# Fitting a nanobody to thioredoxin

To bind a surface that mixes charged and oily side chains, a protein must cover nonpolar groups while compensating polar ones for the water they lose. Here the surface belongs to thioredoxin from Bacteroidota, and the binder is a nanobody. All structures and outcomes described are model predictions, not experimental measurements.

Target: MSQKFQELINSERPVLIDFFATWCQPCKVQSSVLTSVKENVGEKARIVKIDVDQFPAIAAEYGVRGVPTLAIFKNGQLLWKESGVHDVNTLTNLLNQHA

Starting nanobody: QVQLVESGGGLVQPGGSLRLSCAASGFTFSKYAMNWVRQPPGKGLEWVSGISSDGSFKTYADSVEGRFTIIRDNDKKMVYLQMTSLKTEDTAVYYCAKDSDSYSDFIVLFAKRGSEGQGTQVTVSS

The two are predicted to dock like this:
Amino acid sequence: MSQKFQELINSERPVLIDFFATWCQPCKVQSSVLTSVKENVGEKARIVKIDVDQFPAIAAEYGVRGVPTLAIFKNGQLLWKESGVHDVNTLTNLLNQHA
Amino acid sequence: QVQLVESGGGLVQPGGSLRLSCAASGFTFSKYAMNWVRQPPGKGLEWVSGISSDGSFKTYADSVEGRFTIIRDNDKKMVYLQMTSLKTEDTAVYYCAKDSDSYSDFIVLFAKRGSEGQGTQVTVSS
Repeated sequence: MSQKFQELINSERPVLIDFFATWCQPCKVQSSVLTSVKENVGEKARIVKIDVDQFPAIAAEYGVRGVPTLAIFKNGQLLWKESGVHDVNTLTNLLNQHA
Repeated sequence: QVQLVESGGGLVQPGGSLRLSCAASGFTFSKYAMNWVRQPPGKGLEWVSGISSDGSFKTYADSVEGRFTIIRDNDKKMVYLQMTSLKTEDTAVYYCAKDSDSYSDFIVLFAKRGSEGQGTQVTVSS
């Protein structure tokens, strides 16, 4: 699985990772935001979600201690990581900036 | 209403091959990543493989890498799992699963139970 995650983030397009958990109520709010973000960015970026309870090693590797935590990768490099719920404009602008 | 109907399971000897099919309806199939998950006897659900909404990216659990291939046909609203070199450890009920959110281009895990069908039994035995 770690190798597959590395292949995913090694994309020339920016990849937004949504680290979430099924028990996490703020993660549901973040999901609604991400629907709008994907509509704004289309195929210029990938958005992927990772359940931290099923993949704790990936979460630990990137210092994910709370959910939701969002991270943006491009060409295998972590460009941005922040915990908490982030809004449509913030995420859309970050993804477009790195596109 | 979301419906997922799995088929193609059966009894096969170790080293054999099977192709599983999943017919999807009740949602815009081409907007969602799809997955295969399995439930071995007496165990919980285990993720097997995933495929992005446009089919451009595929992933596999380490235990099936190199042996299984996930394929989708968005025109026919079908997902397939081509299994080769089957092992007794592959014995399980196999389910196809829809990602719960349309924004995810790829899902590494199965998010919601309401996106599963009845499953199809695969038994690998001598």

Numbering is sequential along each chain, not by an antibody scheme. Each step edits the baseline, the best nanobody so far.

## The CDR3 loop

Problem: What do S104L and L109N do in the binder's long CDR3 loop?

Solution: Predicted binding is weaker. Neither version has a reliable placement on the target, so contacts cannot explain why.

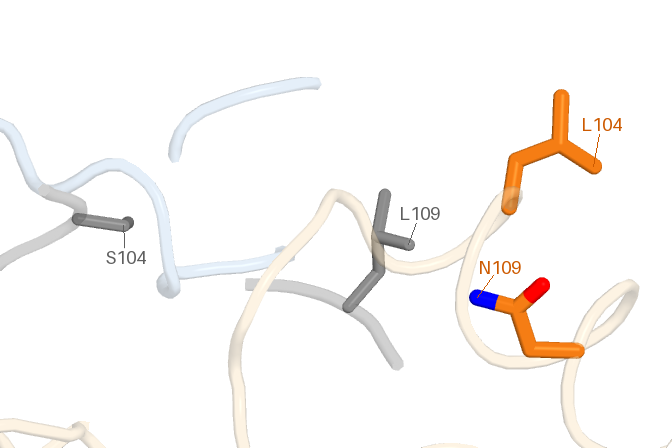
S104L and L109N, with the old binder overlaid on the new pose, appear in gray (old) and orange (new), with no target residue (blue in close-ups) near enough to draw. In every panel, a dashed line is a polar contact in that particular model; only those that persist from model to model count as bonds in the text.

Problem: What about adding negative charge with S100D and A111D?

Solution: Predicted binding is about the same. Placement remains uncertain, and the starting design stays the baseline.

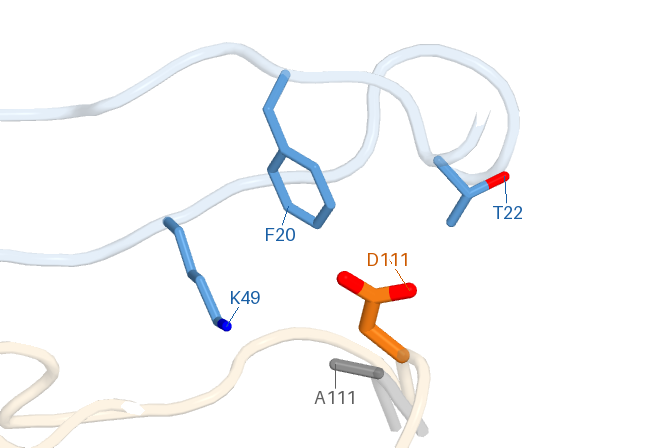
A111D with target Phe20, Thr22 and Lys49.

Problem: How does replacing two aspartates, through D99E and D101W, fare?

Solution: The pair weakens predicted binding. Again there is no dependable pose to interpret.

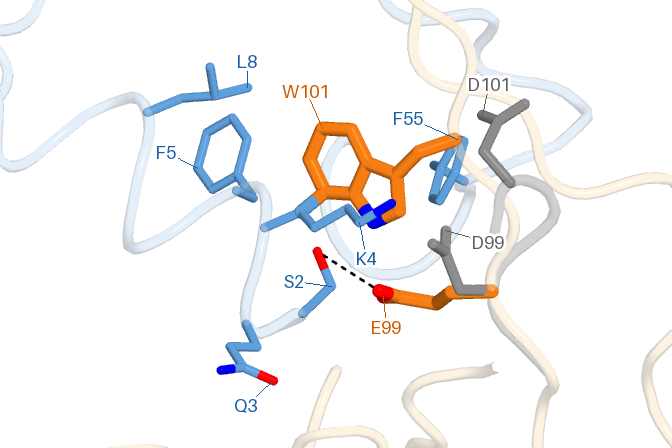
D99E and D101W with target Lys4, Phe5 and Phe55, the old binder overlaid on the new pose.

## The CDR2 region and the middle of CDR3

Problem: What happens with T59W, on the flank of CDR2, plus S100D?

Solution: Predicted binding is stronger, and both edits enter the baseline. A credible pose emerges, with binder Trp59 against target Met1, Lys4 and Phe5, while binder Asp100 makes no lasting contact. The broad indole plausibly covers nonpolar surface that threonine cannot reach, though this step does not isolate it.

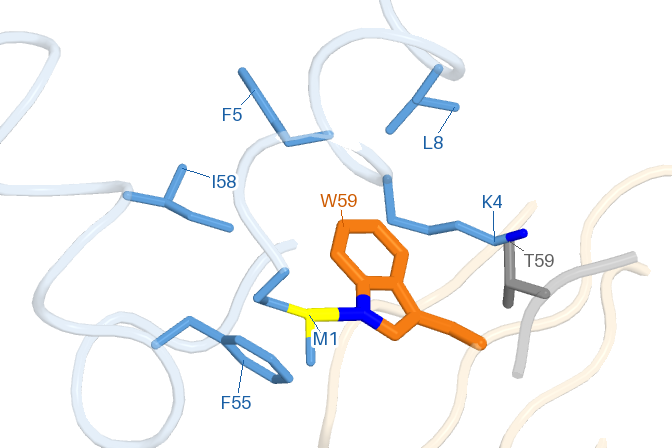
T59W with target Met1, Lys4 and Phe5.

Problem: What follows from Y103N and V108I?

Solution: Binding is predicted to be weaker, and the pose becomes uncertain. Binder Tyr103 hydrogen-bonds to target Asp18 and lies against the helix bearing Ser31, Leu34, Thr35 and Lys38. Asparagine is probably too short to do both. Isoleucine may also crowd the spot where binder Val108 meets target Ile50 and Phe55.

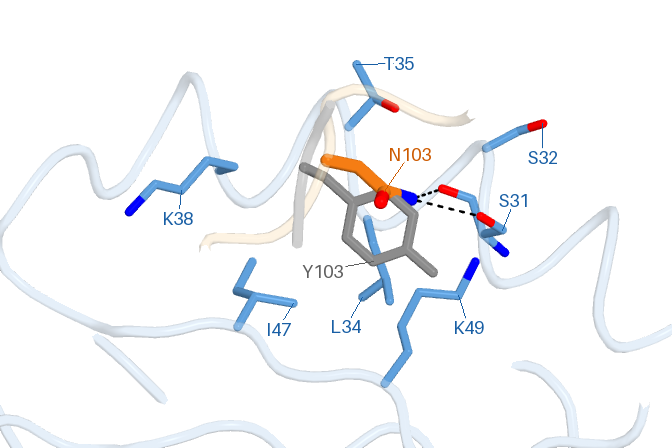
Y103N with target Ser31, Leu34, Thr35 and Lys38.

Problem: And if V108I comes with D101G?

Solution: Predicted binding is far weaker, with no reliable pose. Glycine cannot form binder Asp101's salt bridge to target Lys49, and may loosen the loop. The shared V108I edit could also contribute.

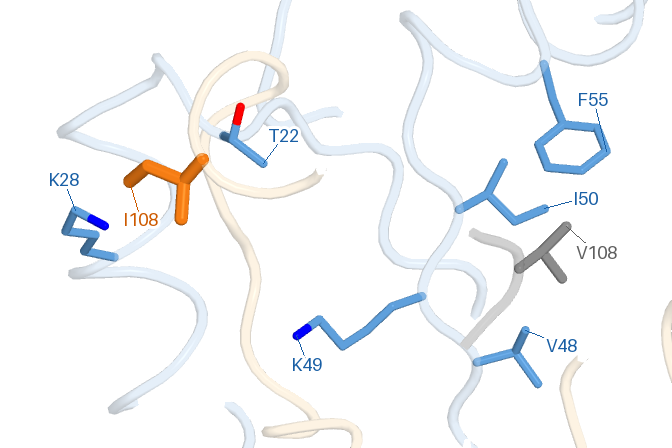
V108I, overlaid on the earlier pose, with target Lys49, Ile50 and Phe55.

Problem: How do S104A and V108W compare with the baseline?

Solution: They give weaker predicted binding and an uncertain placement. Binder Ser104 rests against target Lys49, whose backbone hydrogen-bonds to that of binder Val108. Tryptophan may be too bulky where the chains run so close.

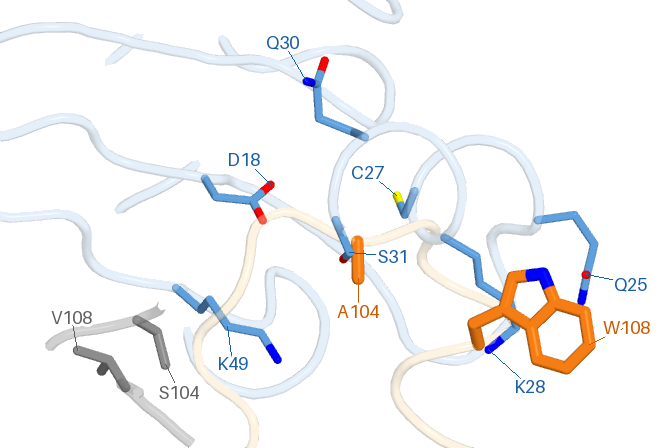
S104A and V108W, overlaid on the earlier pose, with target Asp18, Lys28 and Lys49.

Problem: What comes of enlarging two aromatics with F57W and Y103W?

Solution: Modelled binding is weaker, and the pose is unresolved. Binder Phe57 ordinarily meets target Glu7, Leu8 and Arg46. Either larger ring may fit poorly, and binder Trp103 lacks tyrosine's hydroxyl, the likely partner of target Asp18.

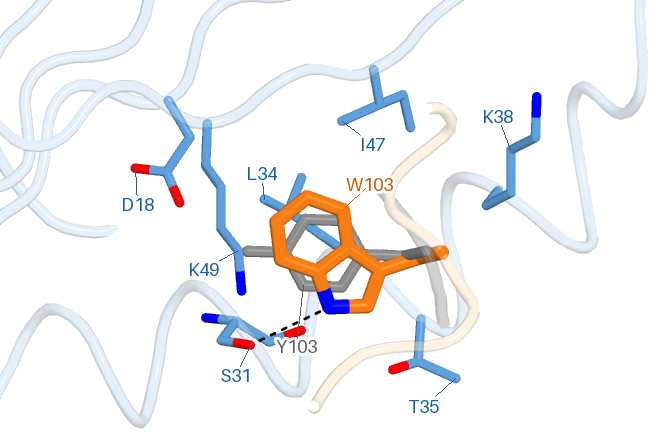
Y103W with target Asp18, Leu34 and Lys38.

Problem: What do D54W and W59E do together?

Solution: Predicted binding weakens, leaving no trustworthy pose. Glutamate is probably a poor substitute for binder Trp59 against target Met1 and Phe5. Replacing binder Asp54 also removes a negative charge that grazes target Arg46.

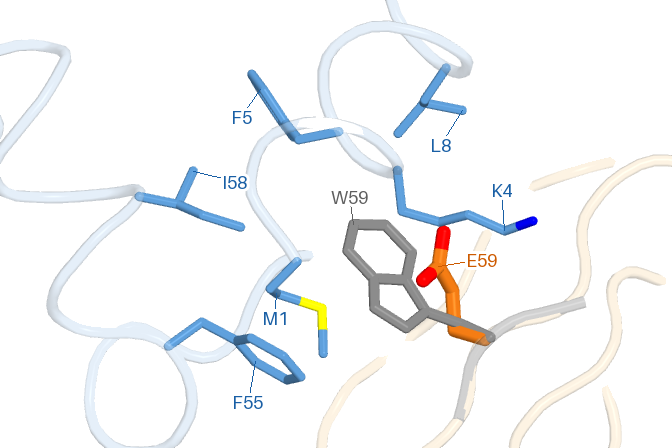
W59E, overlaid on the earlier pose, with target Met1, Lys4 and Phe5.

## Around the target's Arg46 and Phe55

Problem: What is the effect of S56E with L109G?

Solution: Predicted binding is stronger, and this becomes the baseline. Binder Ser56's hydrogen bond to target Arg46 gives way to a Glu56 salt bridge, and binder Asp54 gains one to the same arginine. Binder Gly109 only brushes target Asp51, Gln54 and Phe55, which leucine lies against, while binder Trp59 now reaches Phe55. Better charge pairing, extra room or both could explain the gain.

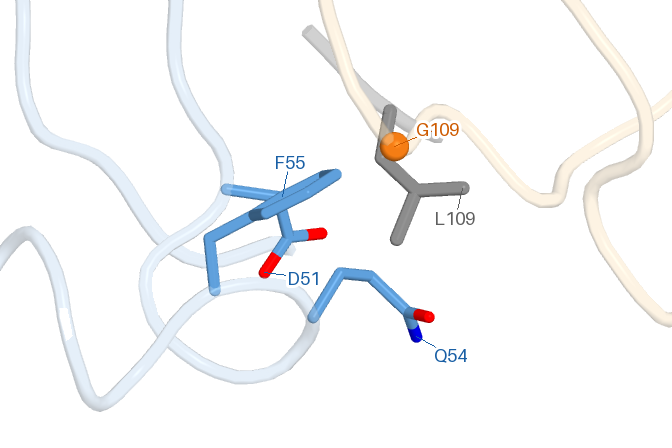
L109G with target Asp51, Gln54 and Phe55.

Problem: What if W59T restores threonine, alongside V108L?

Solution: The result is weaker predicted binding. Binder Trp59 covers target Lys4, Phe5, Phe55 and Ile58, whereas threonine just grazes Lys4. Binder Leu108 keeps valine's contacts, so the lost ring is the likelier cause.

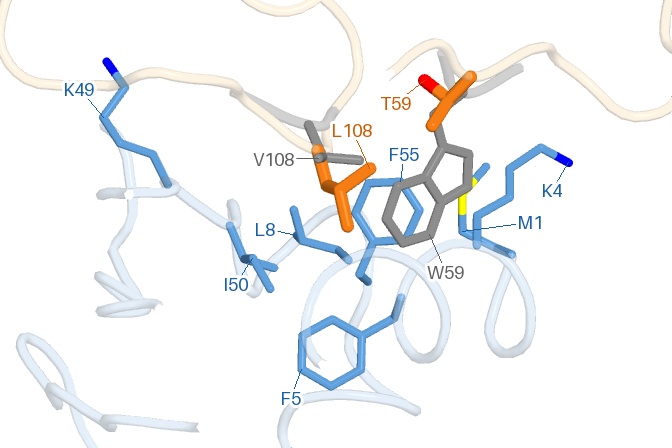
W59T and V108L with target Lys4, Phe5, Ile50 and Phe55.

Problem: How does V108L fare with I107Y?

Solution: Predicted binding is weaker. Binder Tyr107 meets target Phe20 and Lys49 just as isoleucine does, and binder Leu108 retains valine's partners. The contacts do not explain the loss.

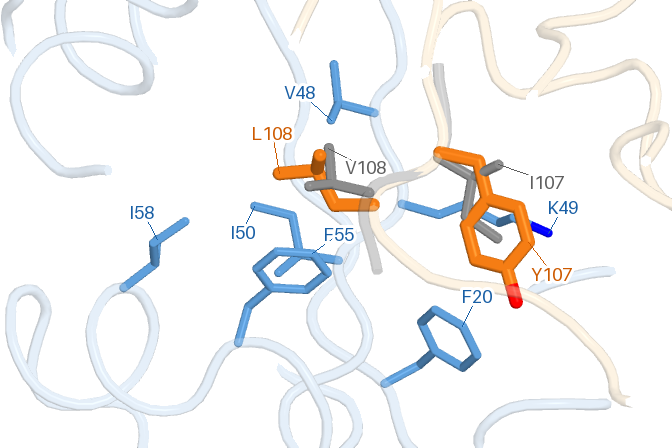
I107Y and V108L with target Phe20, Lys49, Ile50 and Phe55.

Problem: And I107Y with D100K?

Solution: This pairing weakens predicted binding too. Binder position 107 keeps its partners, and position 100 has no stable target contact either way. Reversing a charge close in sequence to binder Asp101 might disturb the loop or its attraction to the target.

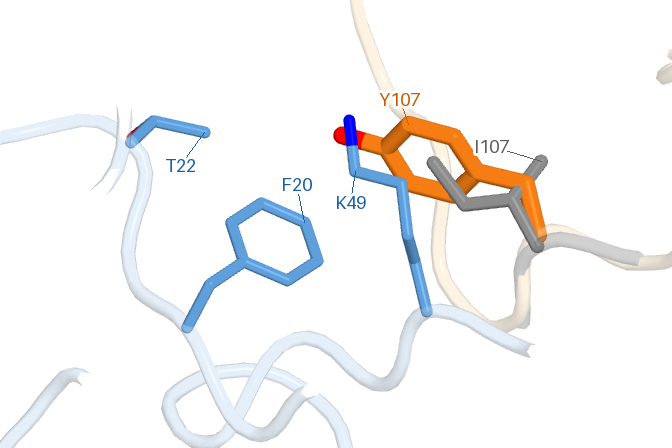
I107Y with target Phe20, Thr22 and Lys49.

## The target's strands and neighbouring helices

Problem: What do the acidic edits D54E and V108D bring?

Solution: Predicted binding is far weaker, and no clear pose remains. Aspartate would put a charge where binder Val108 touches target Ile50 and Phe55, probably a costly place to shed water. Lengthening binder Asp54 may also upset its bridge to target Arg46.

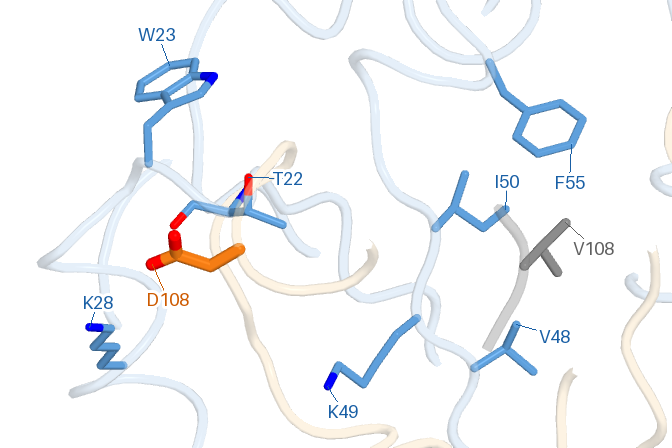
V108D, overlaid on the earlier pose, with target Lys49, Ile50 and Phe55.

Problem: What happens when K58T and I107S shorten two side chains?

Solution: Binding is predicted to be weaker. Binder Ser107 loses isoleucine's contact with target Phe20 and scarcely reaches Lys49, while binder position 58 skims target Lys4 either way. Lost nonpolar packing is a likely cause, even though binder Phe110 picks up target Phe20 and Thr22.

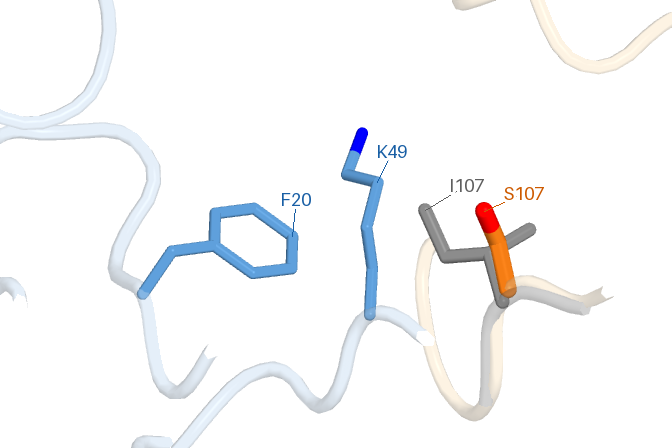
I107S with target Phe20 and Lys49.

Problem: How does a more hydrophobic loop, with S104F and D105L, perform?

Solution: Its predicted binding is far weaker, with no dependable placement. Binder Asp105 forms a salt bridge with target Lys38 and hydrogen-bonds to the backbone of Ile47. Leucine's side chain offers neither charge nor hydrogen bonds, and phenylalanine may crowd target Lys49, so either edit could be responsible.

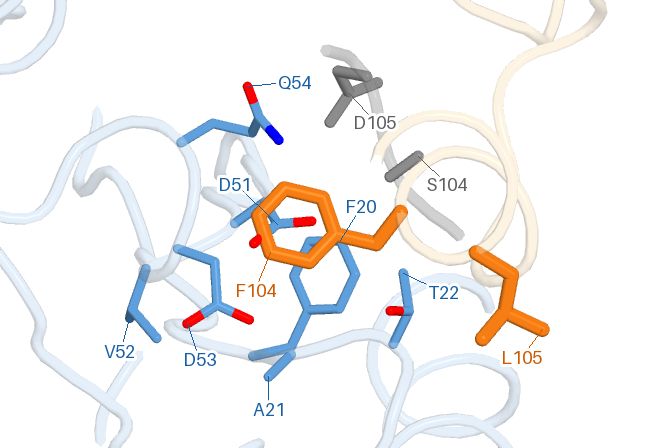
S104F and D105L, overlaid on the earlier pose, with target Phe20, Asp51 and Gln54.

Problem: What results from F57W with W59D?

Solution: Predicted binding comes out weaker. Binder Trp57 keeps target Leu8 and Arg46 and adds Glu7, but binder Asp59 retains only target Lys4. Losing the target's Phe5, Phe55 and Ile58 fits the pattern of earlier replacements of this tryptophan.

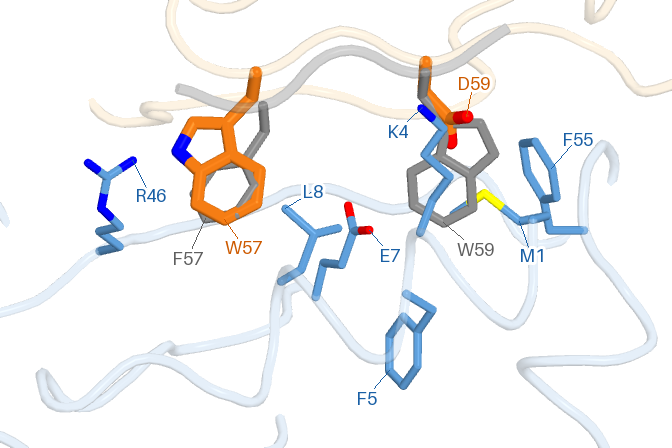
F57W and W59D with target Lys4, Phe5, Leu8 and Arg46.

Problem: What does I107Y do alongside S53T?

Solution: Predicted binding is stronger, and both edits join the baseline. Binder position 53 has no persistent target contact before or after, and binder Tyr107 keeps target Phe20 and Lys49. Binder Trp59 gains target Ile50, while binder Val108 loses that contact and its backbone bond to target Lys49. Since I107Y loses in its other pairings, a subtle repositioning involving Thr53 is possible, but neither edit can take sole credit.

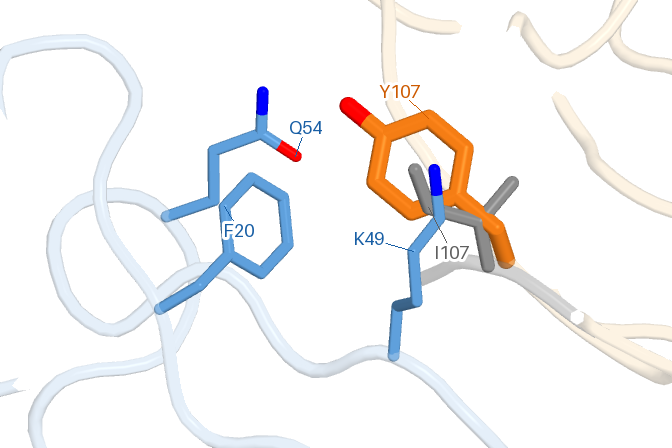
I107Y with target Phe20, Lys49 and Gln54.

Problem: What follows when K58T and R113D remove positive charges?

Solution: Predicted binding is far weaker. Binder position 58 loses only a glancing touch on target Lys4, and position 113 has no regular partner either way. Elsewhere, binder Trp59 loses target Ile50 and binder Tyr103 loses target Lys38. An indirect effect on loop shape is possible, but the edited residues' contacts do not explain so large a drop.

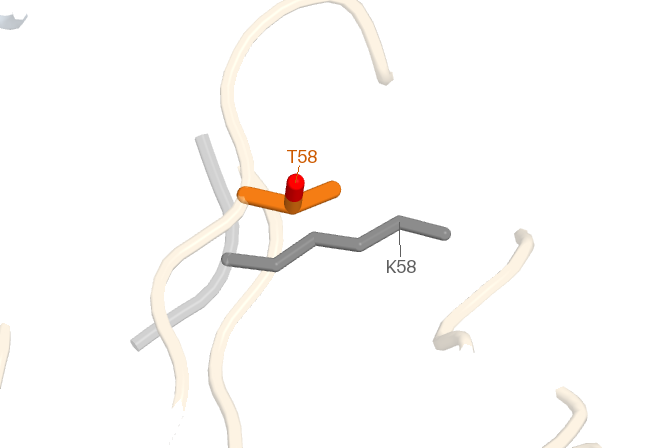
K58T, with no target residue near enough to draw.

## The whole interface

The best design carries S53T, S56E, T59W, S100D, I107Y and L109G, and its predicted binding is far stronger than the starting nanobody's.

Final nanobody: QVQLVESGGGLVQPGGSLRLSCAASGFTFSKYAMNWVRQPPGKGLEWVSGISTDGEFKWYADSVEGRFTIIRDNDKKMVYLQMTSLKTEDTAVYYCAKDDDSYSDFYVGFAKRGSEGQGTQVTVSS

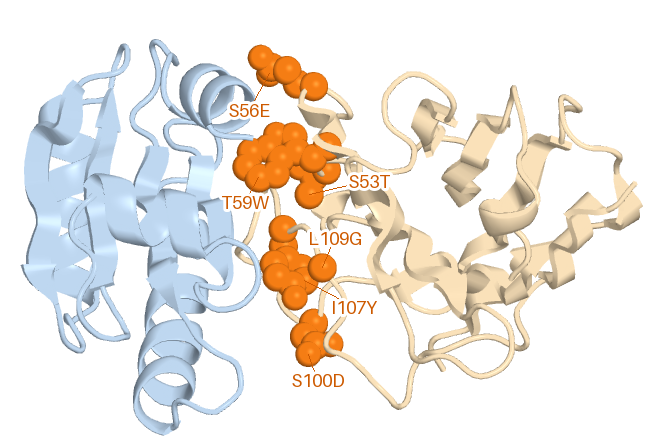
The final complex, with the target pale blue, the binder pale orange and side chains that differ from the start as orange spheres.

The predictions favor a large aromatic at binder position 59, where tryptophan covers a largely nonpolar target patch including Met1, Phe5, Leu8, Ile50, Phe55 and Ile58. Binder Phe57 and Phe106 add packing against target Leu8. Acidic binder residues meet the target's positive charges: Asp54 and Glu56 pair with Arg46, Glu65 with Lys4, Asp99 and Asp101 with Lys49, and Asp105 with Lys38.

In CDR3, the modelled backbones of binder Asp105 and Phe106 hydrogen-bond to the target strand at Ile47 and Lys49. The favored binder has tyrosine at 103 for both packing and hydrogen bonding, serine at 104, a sizeable side chain at 107 against target Phe20, and valine at 108.

Because the edits come in pairs, these preferences are inferences. With that caution, the predictions argue against small or charged replacements for binder Trp59, extra bulk or charge at 108, removing the salt-bridging acids, and assuming that a residue with little target contact is free to change.